Interviewer: Let's begin with the sequences. The target, ribosomal protein S18-alanine N-acetyltransferase from Oceanospirillaceae, reads: METSSSIKKRPIDCTVRFAQKSDLNDILRVEQTGYPFPWSQGVFQDCFKPNYYFLVLESSAIGLMGYSVVSNIVGEAHLLNICIDDKFREQGFGQYLLEQTIAHCISDACELMLLEVRVSNGSAIHLYQKLGFTELGIRKNYYPGEGGREDALVLQLPLIQTKIDERV
The starting binder, a nanobody numbered sequentially along the chain shown, reads: QVQLAESGGGLVQPGGSLRLSCSASGGSSTVVIMGWYRQAPGKQRELVASILLDVLSKTNYADSVKGRFTISRDNVEKRVYLEMNNLKPEDTAVYYCNARTVLRSYWGQGTQVTVSS

Folding the sequences together gives this model.
């Protein structure tokens, strides 16, 4: 497993597309399995506005597997939510969805992506750092929790497109 | 370690057509955007067209080529095409394939397109 797991792969029929309102029931189901304080249907409905990138990950064999939401404010992309159905975690689907989400932001000439993540979420932090995110700061007591509030790590990723310059 | 292989350049008369091709290999599964840039003598390299490598295949074009050039992709391979129609002398340039991962960009060696009567 470890030798083959260094090349984590997704099913070939897995794709990312824009969310449609007909996806909402499936999105809410996945959200509720992943979070103690899930977003409401109304919050997700607001994400169909033009300044959002609301994407779903799906398979023809499985159906909807996850989603991401980005708010783009004048070239500043805020990754607000990214979730993979609990059944499919730890198989590279989160990385694939995140890469496609970033690619959409780059394609629309966004300059920067920002996100917050629980300081205890080591696996997510390692994924973000692997993709080039760096620490911007810490928001103390940002997240609710059972034993008290938890700090958020604030991460950033520059997205600026280089026209002709080659980096070594 | 993405490698890019370009083809399709050449000499063509004004009003003519050419088709450029570019394939990405060597880690190409992490490439998320491919496209074409061009550089004419004495000018900066500029975007010609780009395409997102997902199901939606969103495209972007420079204003100077809209309606004349079409970027497309092979659905199975990391390969893109640039169909160039109604070519003008102003399109004369070295055309570079570009492939981008989240972390970095990769560039082809370039192919010359010359539009001359």
């Amino acid at each position: 497993m470890e030798t083959s797991s260094s090349i984590k792969k997704r099913p070939i029929d897995c794709t990312v597309r824009f969310a449609q309102k007909s996806d909402l029931n499936d999105i809410l189901r996945v959200e509720q399995t992943g979070y103690p304080f899930p977003w409401s249907q109304g919050v997700f409905q607001d994400c169909f506005k033009p300044n959002y990138y609301f994407l779903v990950l799906e398979s023809s064999a499985i159906g909807l597997m996850g989603y991401s939401v980005v708010s783009n404010i004048v070239g500043e992309a805020h990754l607000l939510n990214i979730c993979i159905d609990d059944k499919f975690r730890e198989q590279g689907f989160g990385q694939y969805l995140l890469e496609q989400t970033i690619a959409h932001c780059i394609s629309d000439a966004c300059e920067l992506m920002l996100l917050e993540v629980r300081v205890s979420n080591g696996s997510a932090i390692h994924l973000y750092q692997k993709l080039g995110f760096t620490e911007l700061g810490i928001r103390k007591n940002y997240y609710p929790g059972e034993g008290g509030r938890e700090d958020a790590l604030v991460l950033q990723l520059p997205l600026i497109q280089t026209k002709i310059d080659e980096r070594v | 370690q993405v490698q890019l292989a370009e083809s399709g350049g050449g000499l063509v008369q004004p009003g003519g057509s050419l088709r450029l091709s570019c394939s990405a290999s060597g880690g190409s599964s992490t490439v998320v955007i491919m496209g074409w840039y061009r550089q004419a003598p004495g000018k900066q390299r500029e975007l010609v067209a780009s395409i997102l490598l997902d199901v939606l295949s969103k495209t972007n074009y420079a204003d100077s080529v809209k309606g004349r050039f079409t970027i497309s992709r092979d659905n199975v391979e990391k390969r893109v095409y640039l169909e160039m129609n109604n070519l003008k002398p102003e399109d004369t340039a070295v055309y570079y394939c570009n492939a981008r991962t989240v972390l970095r960009s990769y560039w082809g060696q370039g192919t010359q397109v010359t539009v001359s009567s």
Where does the one sit on the other?

Designer: The site centres on a target helix running through E99, I102, A103, H104, I106, S107 and D108. On one side lies a strand with T15, V16 and F18; on the other, a loop with I160, T162 and I164. In the starting design, CDR1 and CDR2 cover the helix, CDR2 also reaches the strand, and CDR3 leans towards L131 and the helix. Every structure and every outcome here is computed, not measured, so any of it may be mistaken.

Interviewer: The first round pairs L56R in CDR2 with R100Y in CDR3. The binder's L56 rests against the target's F18 and H104, and R100 lies against I106. Do L56R and R100Y make this binder stickier to the target?

Designer: No, about equally sticky, by prediction, so the starting design stays the reference. R56 keeps its predecessor's neighbours, while Y100 moves to I160 and T162. The pose shifts: the binder's T30 gains a hydrogen bond to E99, and N60 loses one to the backbone of S107. Gains and losses may simply cancel.

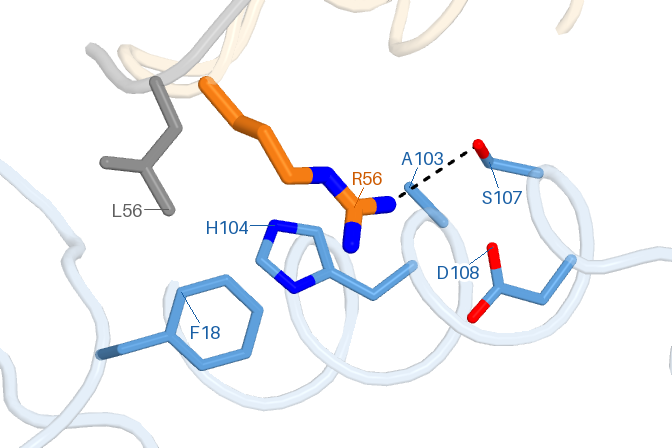
L56R with the target's F18, A103, H104, S107 and D108; the old side chain is gray, the new one orange and the target's residues blue. The close-ups each come from a single predicted structure, whose polar contacts are dashed; only those that persist from model to model count as bonds in the text.

Interviewer: Next come V32D in CDR1, L52Y in CDR2 and L103D in CDR3. V32 touches A103, L52 covers A103 and H104, and L103 meets L131. Is the predicted binding lower or higher with all three?

Designer: Lower, according to the model, and the reference is unchanged. The variant gives no reliable pose, so there are no new contacts to read. A likely factor is that two acids replace greasy side chains beside apolar residues, though the round can't separate them from L52Y.

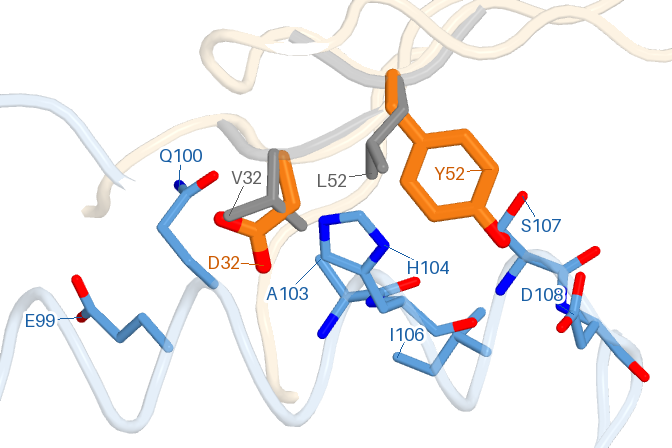
V32D and L52Y, laid onto the earlier design's pose, near the target's E99, A103, H104 and S107.

Interviewer: The same CDR2 and CDR3 positions return with L52R and L103E. The old contacts are as before: L52 on A103 and H104, L103 on L131. Do these substitutions tend to improve or spoil binding to the target?

Designer: They tend to spoil it, the predictions say, and the starting design remains the reference. Again the placement can't be trusted in detail. Both mutations put a charge where an apolar side chain had apolar company, which probably costs more than it returns. Which one does more harm is unknown.

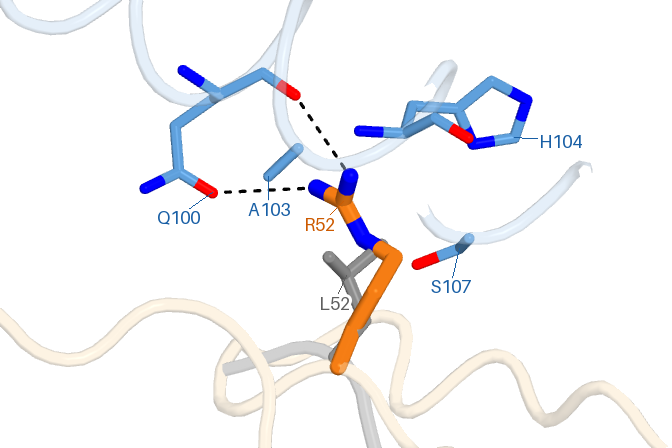
L52R beside the target's Q100, A103, H104 and S107.

Interviewer: Now I33R in CDR1 with L56V in CDR2. I33 sits against I106 and S107, and L56 against F18 and H104. Does the binder attach better than before?

Designer: No, it is expected to attach less well, and the reference holds. The variant's pose is too uncertain to interpret. Placing arginine's charge against I106 is the more drastic change on paper, but L56V came along with it, so the blame can't be assigned.

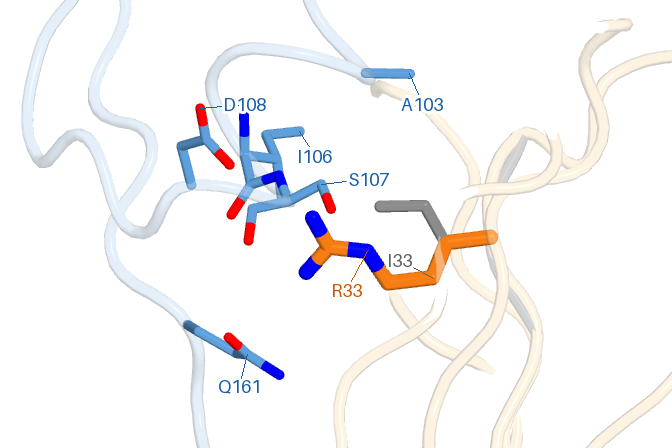
I33R, laid onto the earlier design's pose, near the target's A103, I106, S107 and D108.

Interviewer: A single mutation in CDR3 now: R100M. R100 lies along I106 on the helix. Does the variant retain, exceed or fall short of the reference's binding?

Designer: It exceeds it in the predictions, and the R100M design becomes the reference. M100 settles against I160 and T162. Elsewhere, V32 now touches E99, while the side chains of Y37 and K58 gain hydrogen bonds to the backbones of T162 and S107. An uncharged, greasy side chain plausibly suits I160 better than arginine does, and here the mutation stands alone, so the gain belongs to it.

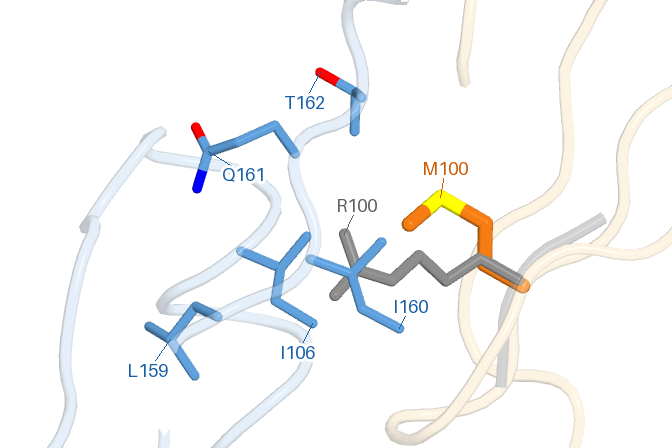
R100M with the target's I106, I160, Q161 and T162.

Interviewer: On that design, D54V in CDR2 joins M100F and L103A in CDR3. D54 hydrogen-bonds to H104, M100 covers I160 and T162, and L103 touches L131. Is the binder stickier with these three?

Designer: No, far less sticky, as modelled. The R100M design stays the reference. No dependable pose emerges. Valine can't replace aspartate's hydrogen bond, and alanine offers less surface than leucine, so several losses may add up; the round doesn't rank them.

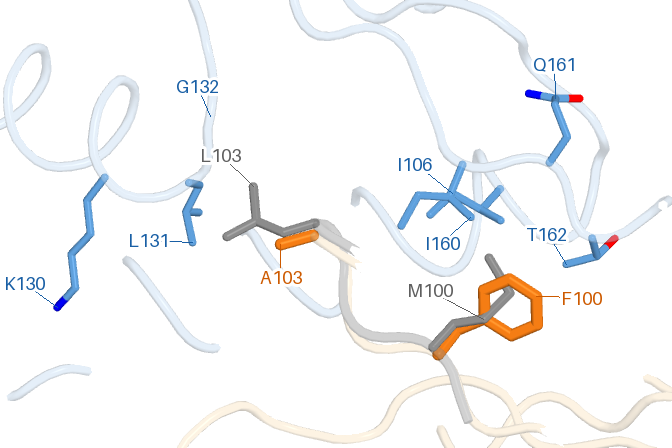
M100F and L103A near the target's I106, L131, I160 and T162.

Interviewer: V55Y in CDR2 and L103I in CDR3 follow. In the reference V55 touches the target's T15 and R17, and L103 touches L131. Is predicted binding lower or higher?

Designer: Neither; it is essentially the same by prediction, and the reference stays put. Y55 does more than valine did, covering T15, V16 and R17 and hydrogen-bonding to the backbone of F18. But I103 only grazes K130, L131 and I160, and V32 loses E99. The gain on the strand may be paid for elsewhere.

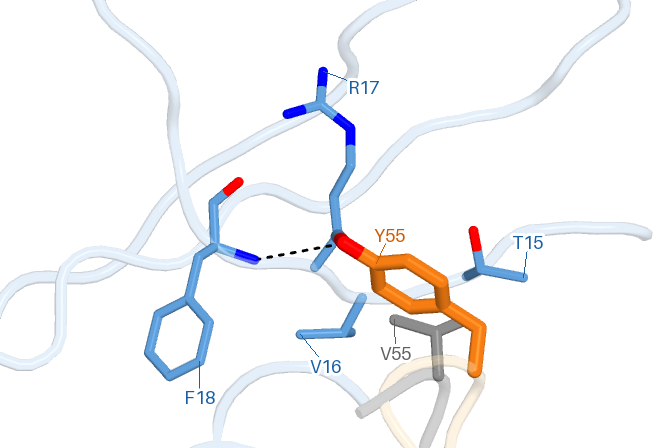
V55Y with the target's T15, V16, R17 and F18.

Interviewer: Two CDR2 mutations, L52I and L56G. L52 lies on A103 and H104, and L56 on F18 and H104. Do they tend to improve or spoil binding?

Designer: They tend to improve it, on the model's account, and both carry forward into a new reference. I52 keeps A103 and H104 and adds S107, while G56 has no lasting contact. The pose shifts, and D54 trades its hydrogen bond to H104 for ones to Y96 and the backbone of V16, also resting on Q100. K58 loses its bond to the backbone of S107. Aspartate's new polar partners may outweigh the lost leucine contact, but the two mutations can't be credited separately.

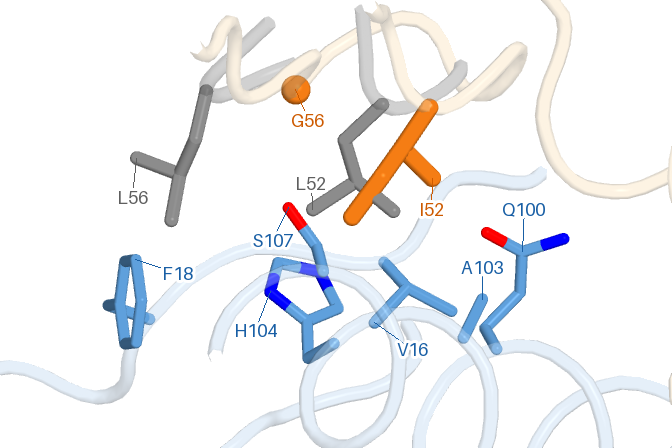
L52I and L56G near the target's V16, F18, Q100, A103 and H104.

Interviewer: Then S29G in CDR1, I52V in CDR2 and R104S in CDR3. S29 touches nothing steadily, I52 covers A103, H104 and S107, and R104 just brushes I160. Does the binder attach better than before?

Designer: No, about as before in the predictions, so none of the three is kept. G29 is still without a partner and S104 still brushes I160. V52, being smaller, makes only light contact with Q100, A103 and S107. Why that thinner contact brings no predicted loss isn't clear from the contacts.

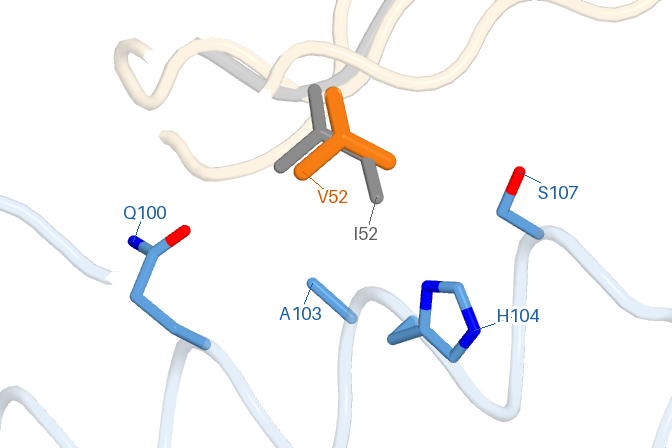
I52V beside the target's Q100, A103, H104 and S107.

Interviewer: K58R in CDR2 with S105Q in CDR3. K58 forms a salt bridge with D108, and S105 lightly meets I160. Does the pair retain, exceed or fall short of the reference's binding?

Designer: It retains it, as far as the model can tell, and the reference doesn't change. R58 keeps the salt bridge, as expected when one positive charge replaces another. Q105 lies more fully against I160, without a visible benefit overall.

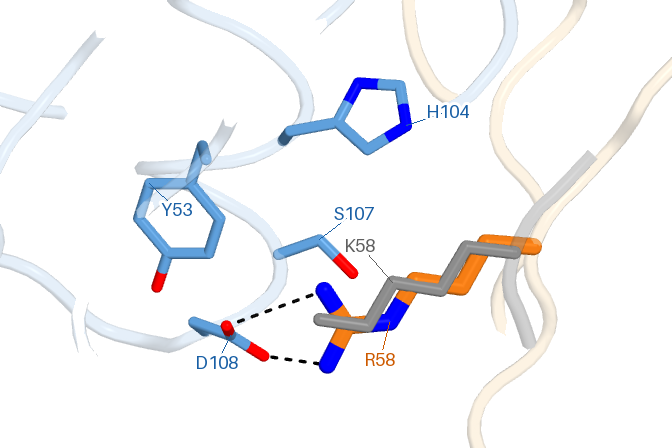
K58R with the target's Y53, H104, S107 and D108.

Interviewer: Next, V32I in CDR1 with L53V and V55P in CDR2. V32 touches E99 and A103, L53 has no steady contact, and V55 sits on T15. Is this version stickier?

Designer: Yes, stickier, by prediction, and all three mutations enter the reference. I32 stays on A103, P55 stays on T15, and V53 now hydrogen-bonds to Q100 through its backbone. G56 does the same to T15, and K58 gains H104 and a hydrogen bond to S107. In exchange, V102 loses E99 and L103 loses L131. The extra polar contacts along CDR2 are a reasonable explanation, though no single mutation earns the credit.

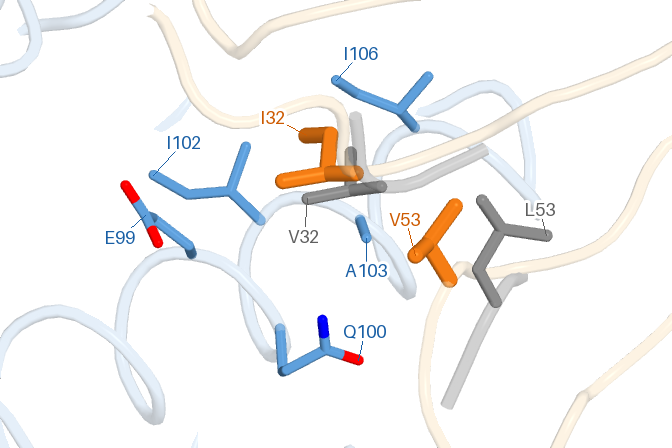
V32I and L53V near the target's E99, Q100, A103 and I106.

Interviewer: K58R returns, now with R104S and S105Q. K58 currently touches H104, hydrogen-bonds to S107 and pairs with D108; R104 and S105 each make slight contact with I160. Is predicted binding lower or higher?

Designer: Lower, so the model suggests, and the reference stands. R58 keeps D108 but drops H104 and S107. V53 and G56 lose their backbone hydrogen bonds to Q100 and T15. S104 changes little, and Q105 sits more fully on I160. The lost contacts around CDR2 probably matter most.

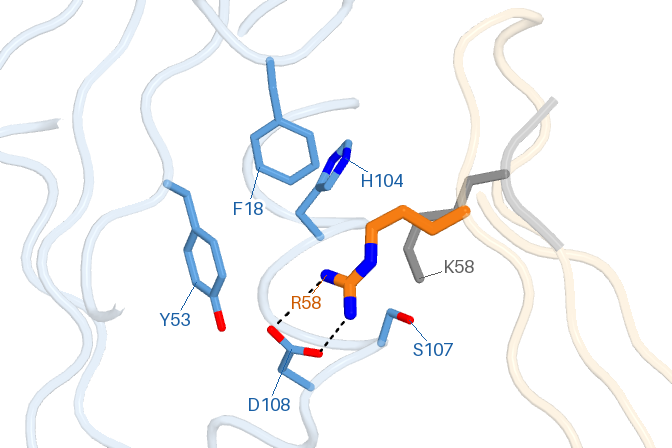
K58R near the target's F18, Y53, H104, S107 and D108.

Interviewer: And K58R with R104S alone, leaving S105 as it is? The old contacts are those you just described for K58 and R104. Do these two tend to improve or spoil binding?

Designer: They tend to spoil it, and the predicted drop is large. The reference is unchanged. R58 again holds only D108, and V53 again loses Q100; S104 still brushes I160, and V102 gains L157. Keeping the charge pair evidently isn't enough here. The contacts don't show why this falls further than the version with Q105.

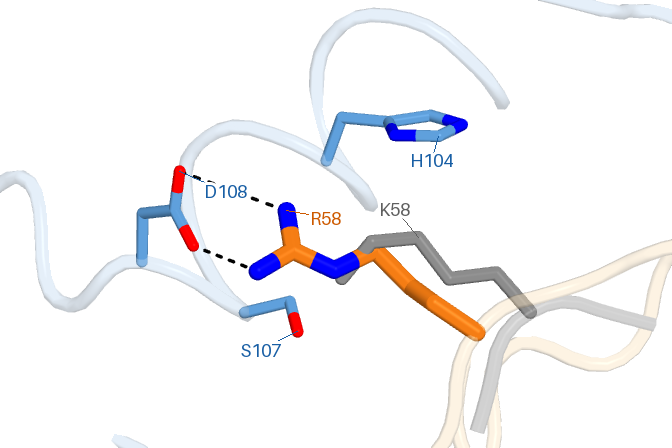
K58R beside the target's H104, S107 and D108.

Interviewer: The same pair is now joined by S57G, next door in CDR2. S57 has no steady contact of its own, and K58 and R104 start as before. Does the binder attach better than the reference?

Designer: Yes, it is predicted to attach better, and S57G, K58R and R104S all carry forward. R58 touches H104 again while keeping its salt bridge with D108. G57 meets nothing directly, S104 stays marginal, and L103 gains G132. Set against the previous round, S57G makes the difference: glycine is small and flexible, which may let R58 settle.

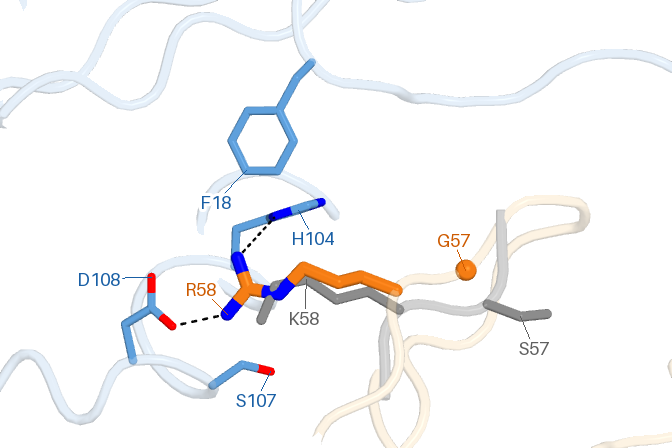
S57G and K58R near the target's F18, H104, S107 and D108.

Interviewer: G56A in CDR2 with S105Q in CDR3. G56 hydrogen-bonds to T15 through its backbone, and S105 lightly touches I160. Does this variant retain, exceed or fall short of the reference's binding?

Designer: It exceeds it, in the model's estimate, and both mutations join the reference. A56 keeps the backbone bond to T15, and Q105 lies more fully on I160. That added CDR3 contact may help, but the round doesn't separate it from G56A.

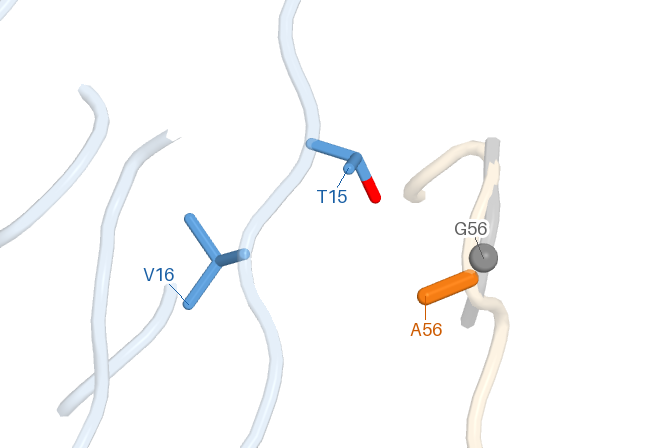
G56A with the target's T15 and V16.

Interviewer: One mutation in CDR2: D54M. D54 hydrogen-bonds to T15, Y96 and the backbone of V16, and also rests on T15 and Q100. Does D54M make the binder stickier?

Designer: No, much less sticky, the predictions indicate, and the reference keeps D54. M54 lies on V16 and Q100 but can't form the aspartate's hydrogen bonds. A56 also loses its backbone bond to T15, and R58 loses H104, while L103 regains L131. As the only change, D54M accounts for the drop, and the missing polar side chain is the likely reason.

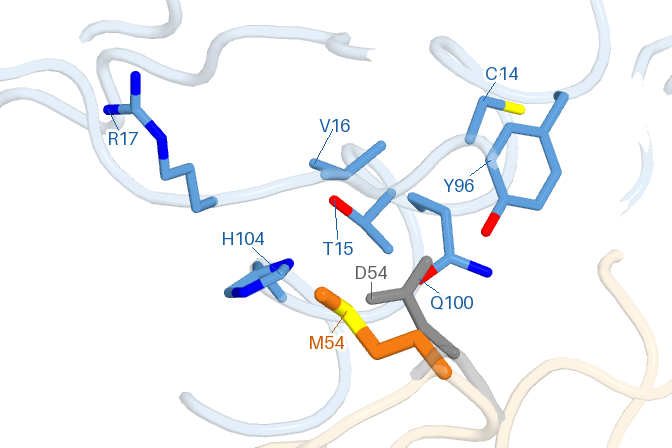
D54M near the target's T15, V16, Y96 and Q100.

Interviewer: So which design finishes on top?

Designer: The one carrying G56A and S105Q, the reference going into that D54M round. It is predicted to bind far better than the starting design, and it reads: QVQLAESGGGLVQPGGSLRLSCSASGGSSTVIIMGWYRQAPGKQRELVASIIVDPAGRTNYADSVKGRFTISRDNVEKRVYLEMNNLKPEDTAVYYCNAMTVLSQYWGQGTQVTVSS

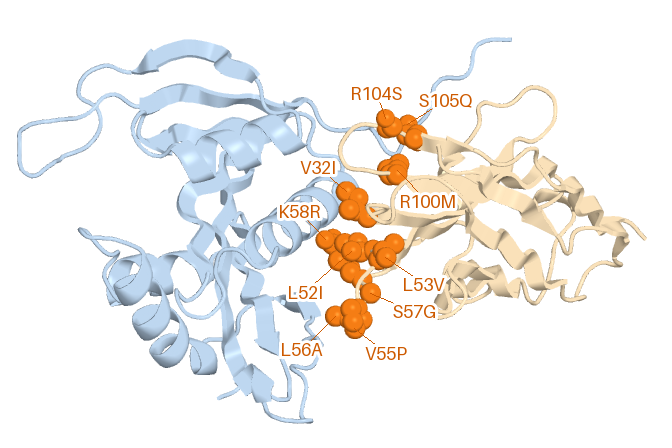
The whole final complex, target pale blue and binder pale orange, with the side chains that differ from the start as orange spheres.

Interviewer: What does this target want from a binder?

Designer: The predictions favor a greasy centre with polar anchors around it. Over A103 and I106, positions 32, 33 and 52 hold aliphatic side chains in the final design. Every round that put a charge at one of them fell, though always with other mutations alongside. Valine at 52 passed without loss in a mixed round.

The clearest anchor is D54, facing T15, V16 and Y96. Losing it was costly alone and also in a mixed round, so it is the residue to keep. Position 58 wants a positive charge for D108, but arginine's value depends on its surroundings: in the later loop it failed beside S57 and succeeded beside G57. Around them, V53 and A56 contribute through their backbones, to Q100 and T15, so the loop's shape matters as well as its side chains. P55 adds contact with T15.

In CDR3, methionine at 100 suits I160 and T162 better than arginine, on the evidence of a single mutation. Q105 adds contact with I160, though its rounds went both ways. At 103, leucine is the safe choice: acids and alanine appeared only in losing rounds, never alone, and isoleucine only broke even.

What to avoid, then, is charge over the apolar helix, a greasy replacement for D54, and judging a CDR2 mutation without its neighbours.